Q: What surface of the target, the GlcG protein, does this 80-residue minibinder cover?

Target: MTVLTLAKAIEIIGAAFAKGAELELKPLGVSVLDAGAHLVAFQRQDGASFLRPQMSAGKAYGALAIGMGSRRVEAFAKERPHLVAGISDVSGGRVLPVVGGVLIRDTSGTVIGAVGISGDTSDNDEAAAIAGIEAAGFTADPG

Starting binder: SKYSLDTEEGRKLFVKMALELASEEIIEELLDFFYDVNPDVTKEDMVEYLAENPATFIHFVAMVKEVLPSLYEKTVKALN

Predicted complex (target, then binder):
Amino acid sequence: MTVLTLAKAIEIIGAAFAKGAELELKPLGVSVLDAGAHLVAFQRQDGASFLRPQMSAGKAYGALAIGMGSRRVEAFAKERPHLVAGISDVSGGRVLPVVGGVLIRDTSGTVIGAVGISGDTSDNDEAAAIAGIEAAGFTADPG
Amino acid sequence: SKYSLDTEEGRKLFVKMALELASEEIIEELLDFFYDVNPDVTKEDMVEYLAENPATFIHFVAMVKEVLPSLYEKTVKALN
Repeated sequence: MTVLTLAKAIEIIGAAFAKGAELELKPLGVSVLDAGAHLVAFQRQDGASFLRPQMSAGKAYGALAIGMGSRRVEAFAKERPHLVAGISDVSGGRVLPVVGGVLIRDTSGTVIGAVGISGDTSDNDEAAAIAGIEAAGFTADPG
Repeated sequence: SKYSLDTEEGRKLFVKMALELASEEIIEELLDFFYDVNPDVTKEDMVEYLAENPATFIHFVAMVKEVLPSLYEKTVKALN
């Protein structure tokens, strides 16, 4: 059973920042949650909004709570808005059903955590998250 | 106490009031929150989106309550 370590979370964040620099993105905030949805690490680039911790964590939390990458969570929230609102309400408002939350899967396909990124467009946030996860040797599941 | 956040109308009222009571600097931060969702946003776009997307609205309220508690309390008071 693979456990998401702090060392791997930091590696993910660094690679996500590198991808953001390659794509010339606005300053990012990156949260890495473990399989229990506990925060392992968060880092925010200089100049990023003070809201990035809540947004990035909310995208990752939503993916873990619903069990699918945030692209599918966002589509699900549009198709079944009252159901997803109910899930968000039960969590205390911790679900942000917006693209940019990506499940981290080990080589066996087991979800070991999630990455959430906020700072640029949702598609670009997702791209940075995928790059970070893959650089750390895991499989990214954006939904 | 005559409004309900379970309705689109009630969510519109909450968001409009929060934006009315927020300082200009806070409004800019709240619109930047929305950039992730829609990069071509105005205040009016934000109001409509949050009214129409209750799960995102619930996260928004929880975030405002946590990070901007003075704004949250003023908004709730103004709507009662």

A: The binder's second helix lies across the target's hydrophobic F50, L51 and M55 and a polar patch formed by K26, R52, K59 and S118 to S122. Its fourth helix covers target residues from P81 to P97 and reaches back to F50. All structures and outcomes here are computed predictions, not measurements.

Q: With the starting binder as the baseline, what does E29R+F33Y+A55M do?

A: Computed binding goes down sharply. Binder R29 loses the hydrogen bond to target S49, while Y33 keeps the phenylalanine's partners. The new methionine reaches target I87, S88 and V95, but binder P54 and I58 lose packing. That suggests crowding, though no single change can be blamed.

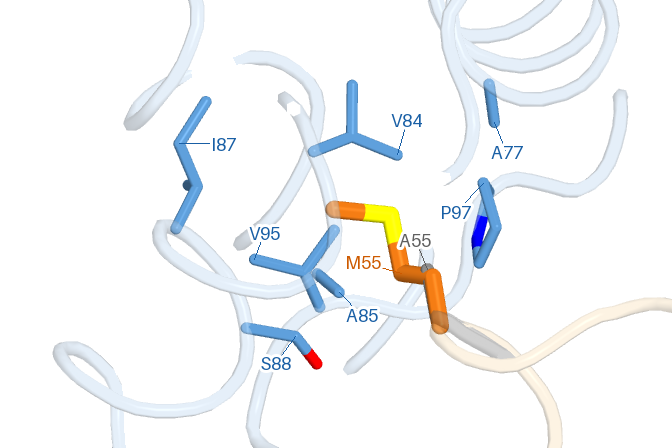
A55M near target V84, I87, S88 and P97, with the old side chain gray, the new one orange and target residues blue. Throughout, dashed lines are the polar contacts of just the one model drawn; only those that persist from model to model count as bonds in the text.

Q: What about E29Y+I58H+H59T?

A: The modelled interface deteriorates badly, and the binder cannot be placed reliably. In the baseline, E29 bonds to target S49, I58 rests on target A85, S88 and D89, and H59 lies along target R94 to L96. Which disruption matters most is unclear.

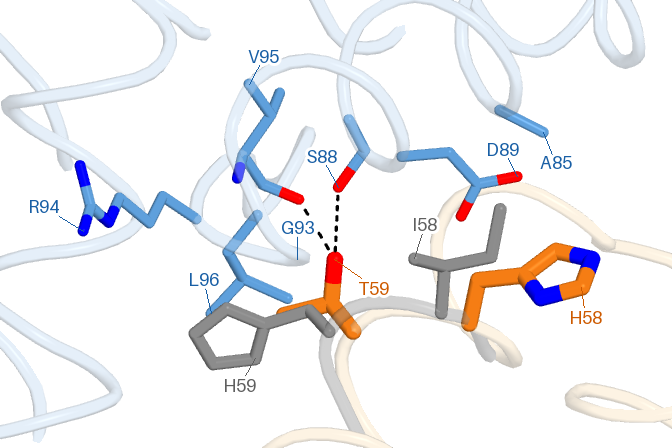
I58H and H59T beside target A85, S88, D89 and R94 to L96.

Q: And D36E+V37S+E66L?

A: The design is computed to be strongly unfavorable. Binder D36 forms a salt bridge with target K59 and a hydrogen bond to the G119 backbone; the longer glutamate loses both and pairs with target R52. Binder S37 only grazes target V98, where valine packed. Although L66 gains target G93 and R94, the binder shifts, and its D32 loses the R52 salt bridge.

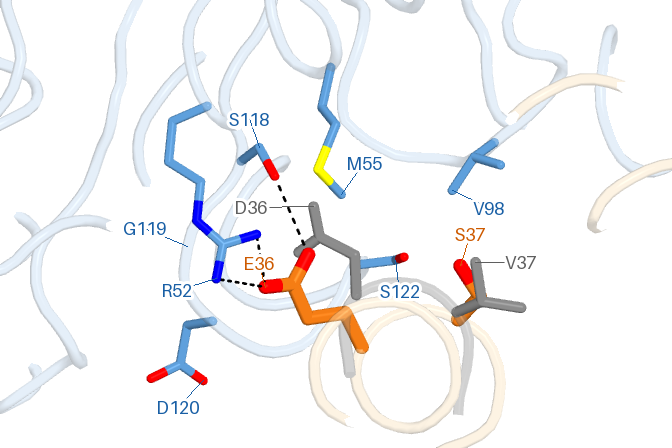
D36E and V37S near target R52, V98, S118 and S122.

Q: How does A62G fare?

A: Computed binding goes down. Binder A62 sits against target G93, and glycine makes no lasting contact. The methyl probably fills a small gap, and glycine may also loosen the helix.

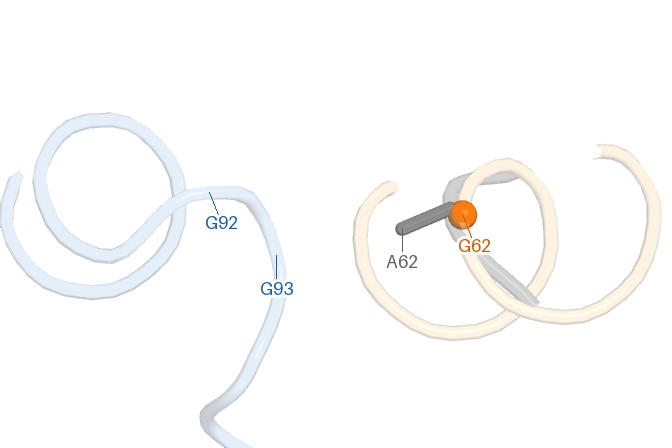
A62G opposite target G92 and G93.

Q: What happens with E28K?

A: Computed binding goes up, and this design becomes the baseline. Neither side chain at this second-helix position holds a contact with the target, so contacts do not explain the gain.

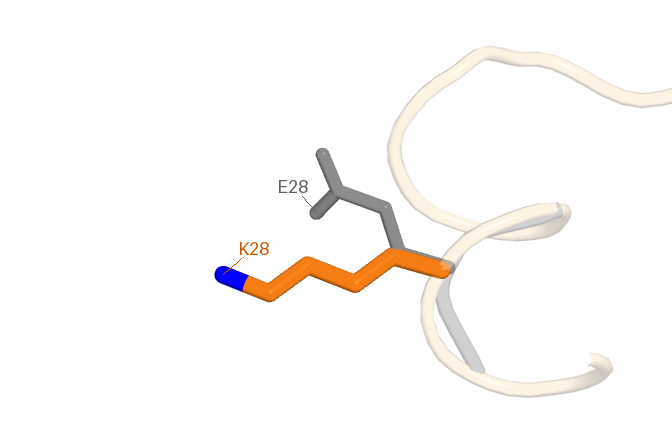
E28K, with no target residue close enough to draw.

Q: What does D36M do?

A: The modelled interface deteriorates. Methionine packs against target M55, L96 and V98 and keeps the backbone bonds to S122. It gives up aspartate's salt bridges to target R52 and K59 and hydrogen bonds to S118 and G119. Hydrophobic packing apparently cannot replace that polar network.

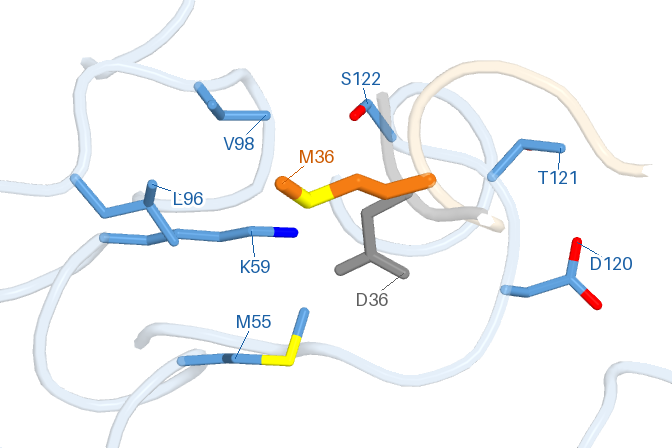
D36M among target M55, K59, L96, V98 and S122.

Q: And N53L?

A: It is computed to be very unfavorable. Binder N53, in the loop before the fourth helix, has no stable target contact, and leucine merely brushes target K78. Binder H59 loses its packing against target G93, but that hardly explains so large a drop.

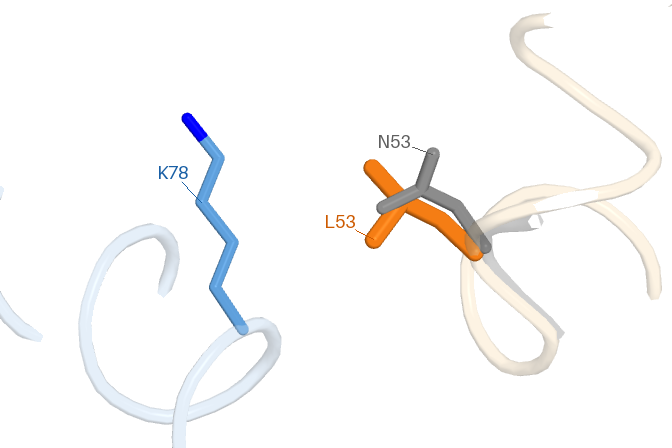
N53L near target K78.

Q: How about E29T?

A: Computed binding falls. Threonine keeps contact with target F50 and adds L51, but the hydrogen bond to target S49 disappears, as does binder H59's packing against target G93. Glutamate's reach and hydrogen bonding seem to suit this spot better.

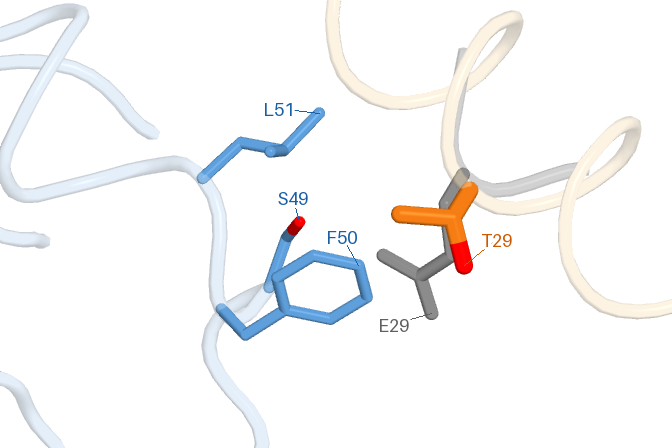
E29T beside target S49, F50 and L51.

Q: What comes of D36Y+Y49L+I58K?

A: The design is computed to be unfavorable. Binder Y36 touches target V98 but lacks aspartate's salt bridges and side-chain hydrogen bonds. Binder K58 gains a salt bridge to target D89, while its neighbours P54 and A55 lose target A85. Binder position 49 stays off the interface. The loss at 36 plausibly contributes, given D36M.

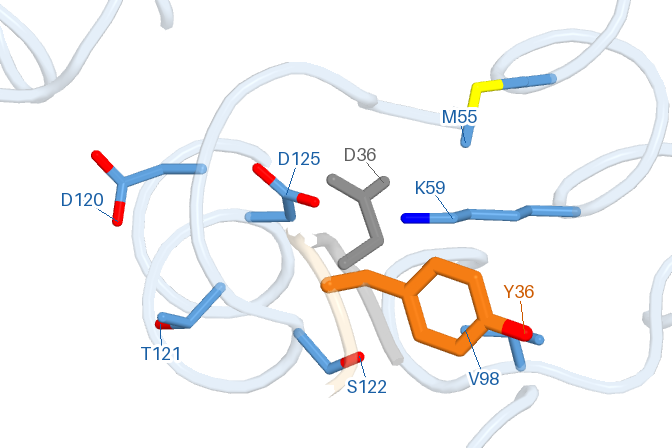
D36Y near target K59, V98 and S122.

Q: And M17K+F34H+T42S?

A: The modelled interface improves, so these changes join E28K in the baseline. They lie in the binder's first helix, second helix and a loop, and none steadily touches the target before or after. Binder H59 loses its packing against target G93 here too. Contacts leave the gain unexplained, and no single change can take the credit.

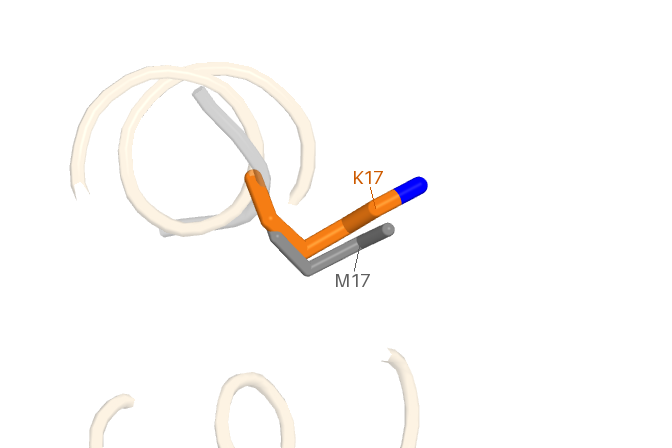
M17K, with no target residue within drawing range.

Q: What does Y35H+D36W+V37Y do?

A: Computed binding drops steeply, and no dependable bound arrangement emerges. In the baseline, Y35 lies on target D120 and T121 and V37 on target V98, flanking the polar network of binder D36. The bulky rings at 36 and 37 may not fit, though the effects cannot be separated.

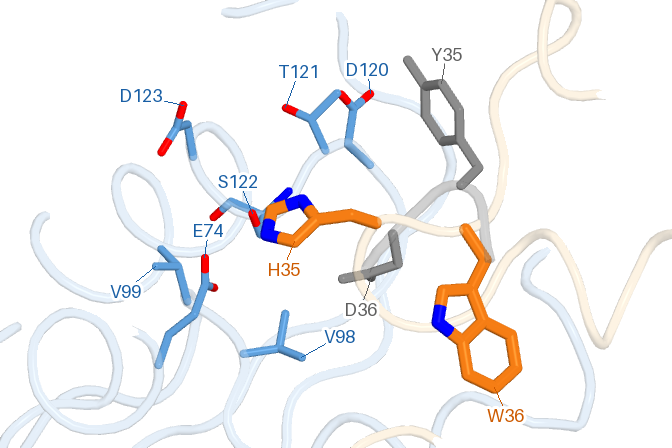
Y35H and D36W laid onto the baseline pose, near target V98 and D120 to D123.

Q: How does F33Q+N53L+L68F fare?

A: The modelled interface deteriorates severely. Binder Q33 and F68 each add target L51 to their contacts, and L53 settles against target A77 and K78. However, binder D32 loses its salt bridges to target K26 and R52, and binder I26 leaves target F50. N53L is very unfavorable alone, so it may account for much of this.

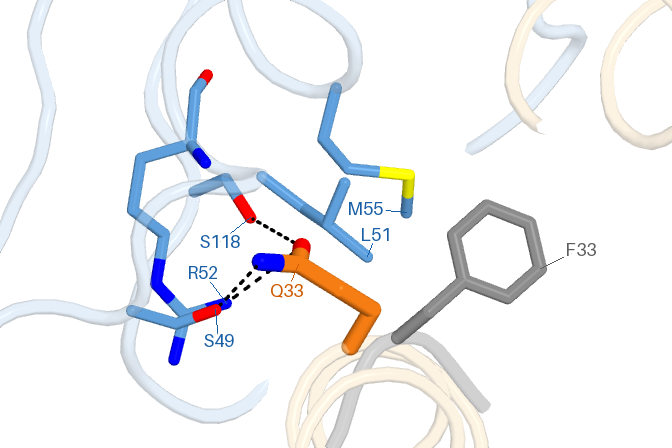
F33Q near target L51, R52 and M55.

Q: What about E29K+D32K+E66D?

A: It is computed to be highly unfavorable, leaving the binder's placement uncertain. In the baseline, E29 bonds to target S49, D32 pairs with target K26 and R52, and E66 only skims target Q54. Lysines would face a positive patch, so repulsion is a likely cause.

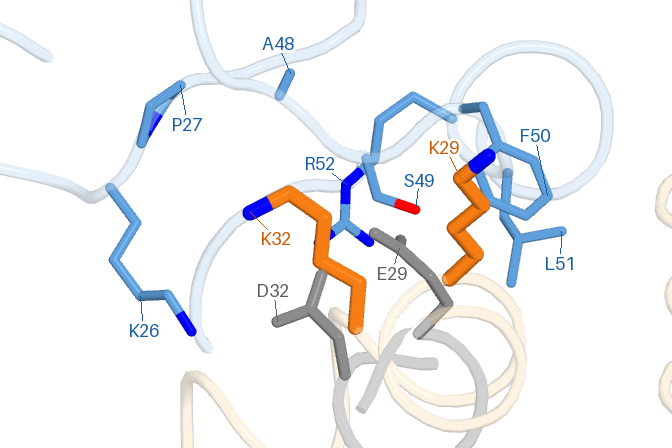
E29K and D32K laid onto the baseline pose, near target K26, S49 and R52.

Q: And N53G?

A: Computed binding goes down. Only a faint touch on target K78 is lost. Since leucine and glycine both do worse, asparagine may help shape the binder's loop.

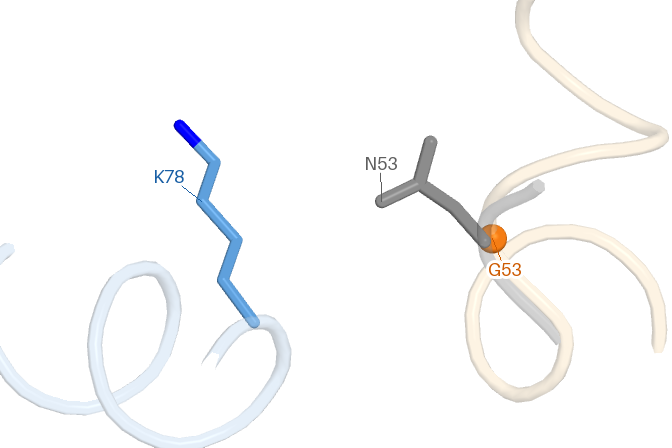
N53G near target K78.

Q: What happens with A55I?

A: The modelled interface deteriorates greatly. Isoleucine keeps alanine's contacts with target V84, A85 and P97 and adds P81. Yet binder P54 loses target P81 and A85, and binder I58 also loses A85. As in the design containing A55M, a larger side chain seems to prop its neighbours away from the target helix.

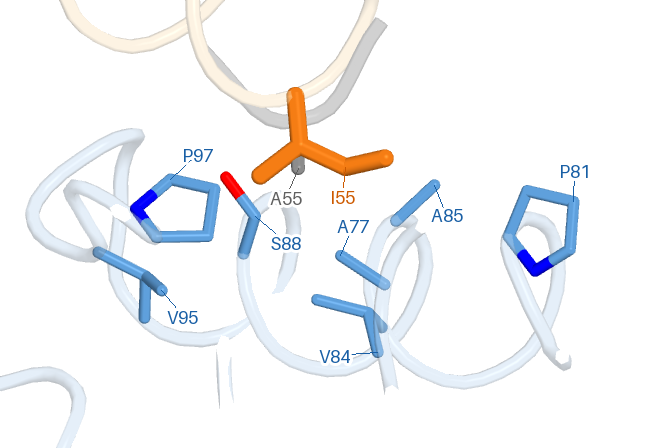
A55I among target P81, V84, A85 and P97.

Q: How about P39G?

A: The change is computed to be favorable and enters the baseline. Proline, in the loop after the binder's second helix, grazes target T121, whereas glycine has no steady contact. The backbones of binder D36 and A55 gain hydrogen bonds to target S122 and S88, respectively. A more flexible loop may let the helices seat better.

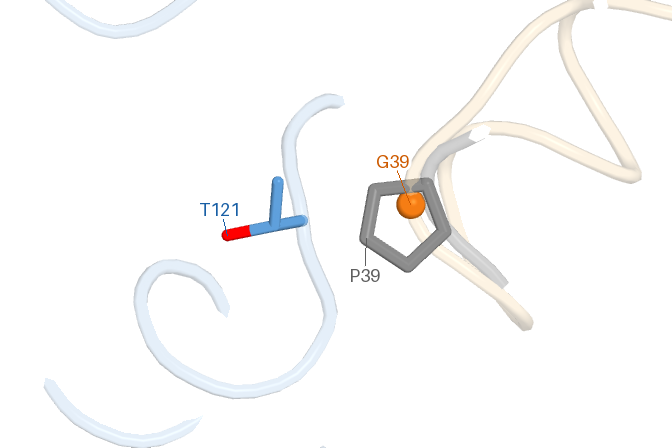
P39G near target T121.

Q: And H59F?

A: Computed binding is essentially unchanged, and the baseline keeps histidine. Phenylalanine loses the hydrogen bond to the target's G93 backbone, retains V95 and L96, and adds Q54, M55, G58 and R94. Binder A55 also loses its bond to target S88. Broader packing appears to offset the lost hydrogen bonds.

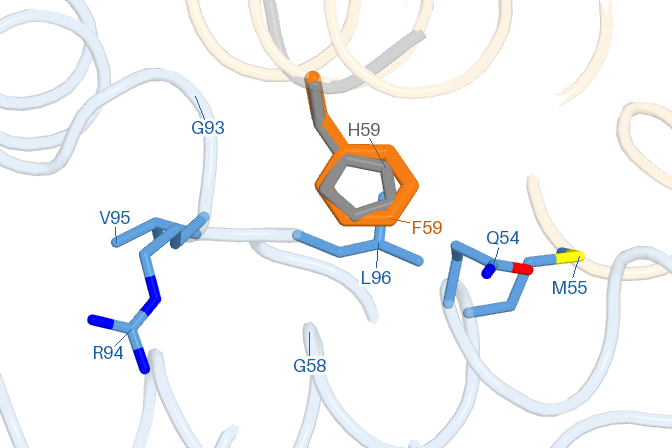
H59F among target Q54, M55, G58 and G93 to L96.

Q: Which design is best overall?

A: The one carrying M17K+E28K+F34H+P39G+T42S. Its predicted binding is far better than the starting binder's, and its interface is modelled with confidence, although none of the changed residues steadily touches the target.

Final binder: SKYSLDTEEGRKLFVKKALELASEEIIKELLDFHYDVNGDVSKEDMVEYLAENPATFIHFVAMVKEVLPSLYEKTVKALN

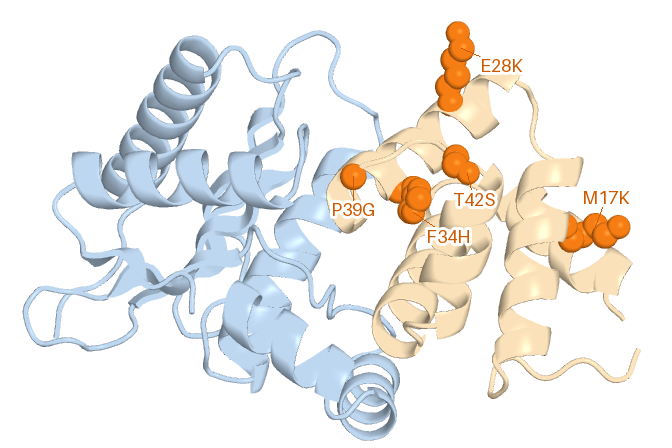
The final complex, with the target pale blue, the binder pale orange and side chains that differ from the start as orange spheres.

Q: So what does this target want from a binder?

A: The predictions favor acidic side chains facing the polar patch: binder E29 for target S49, D32 for target K26 and R52, and a short aspartate at 36 for target K59, S118 and G119. Around them, binder F33, Y35 and V37 provide packing, while I26, M63, V67 and L68 cover the area around target F50 and L51.

On the binder's fourth helix, they favor alanine at 55 and 62, with P54 and I58 against target A85 and either histidine or phenylalanine at 59. In its loops, they prefer asparagine at 53 and glycine at 39. They argue against positive charges at binder 29 and 32, though these appear only in combinations, and against bulk at 36 or 55, where new contacts come at the cost of existing ones.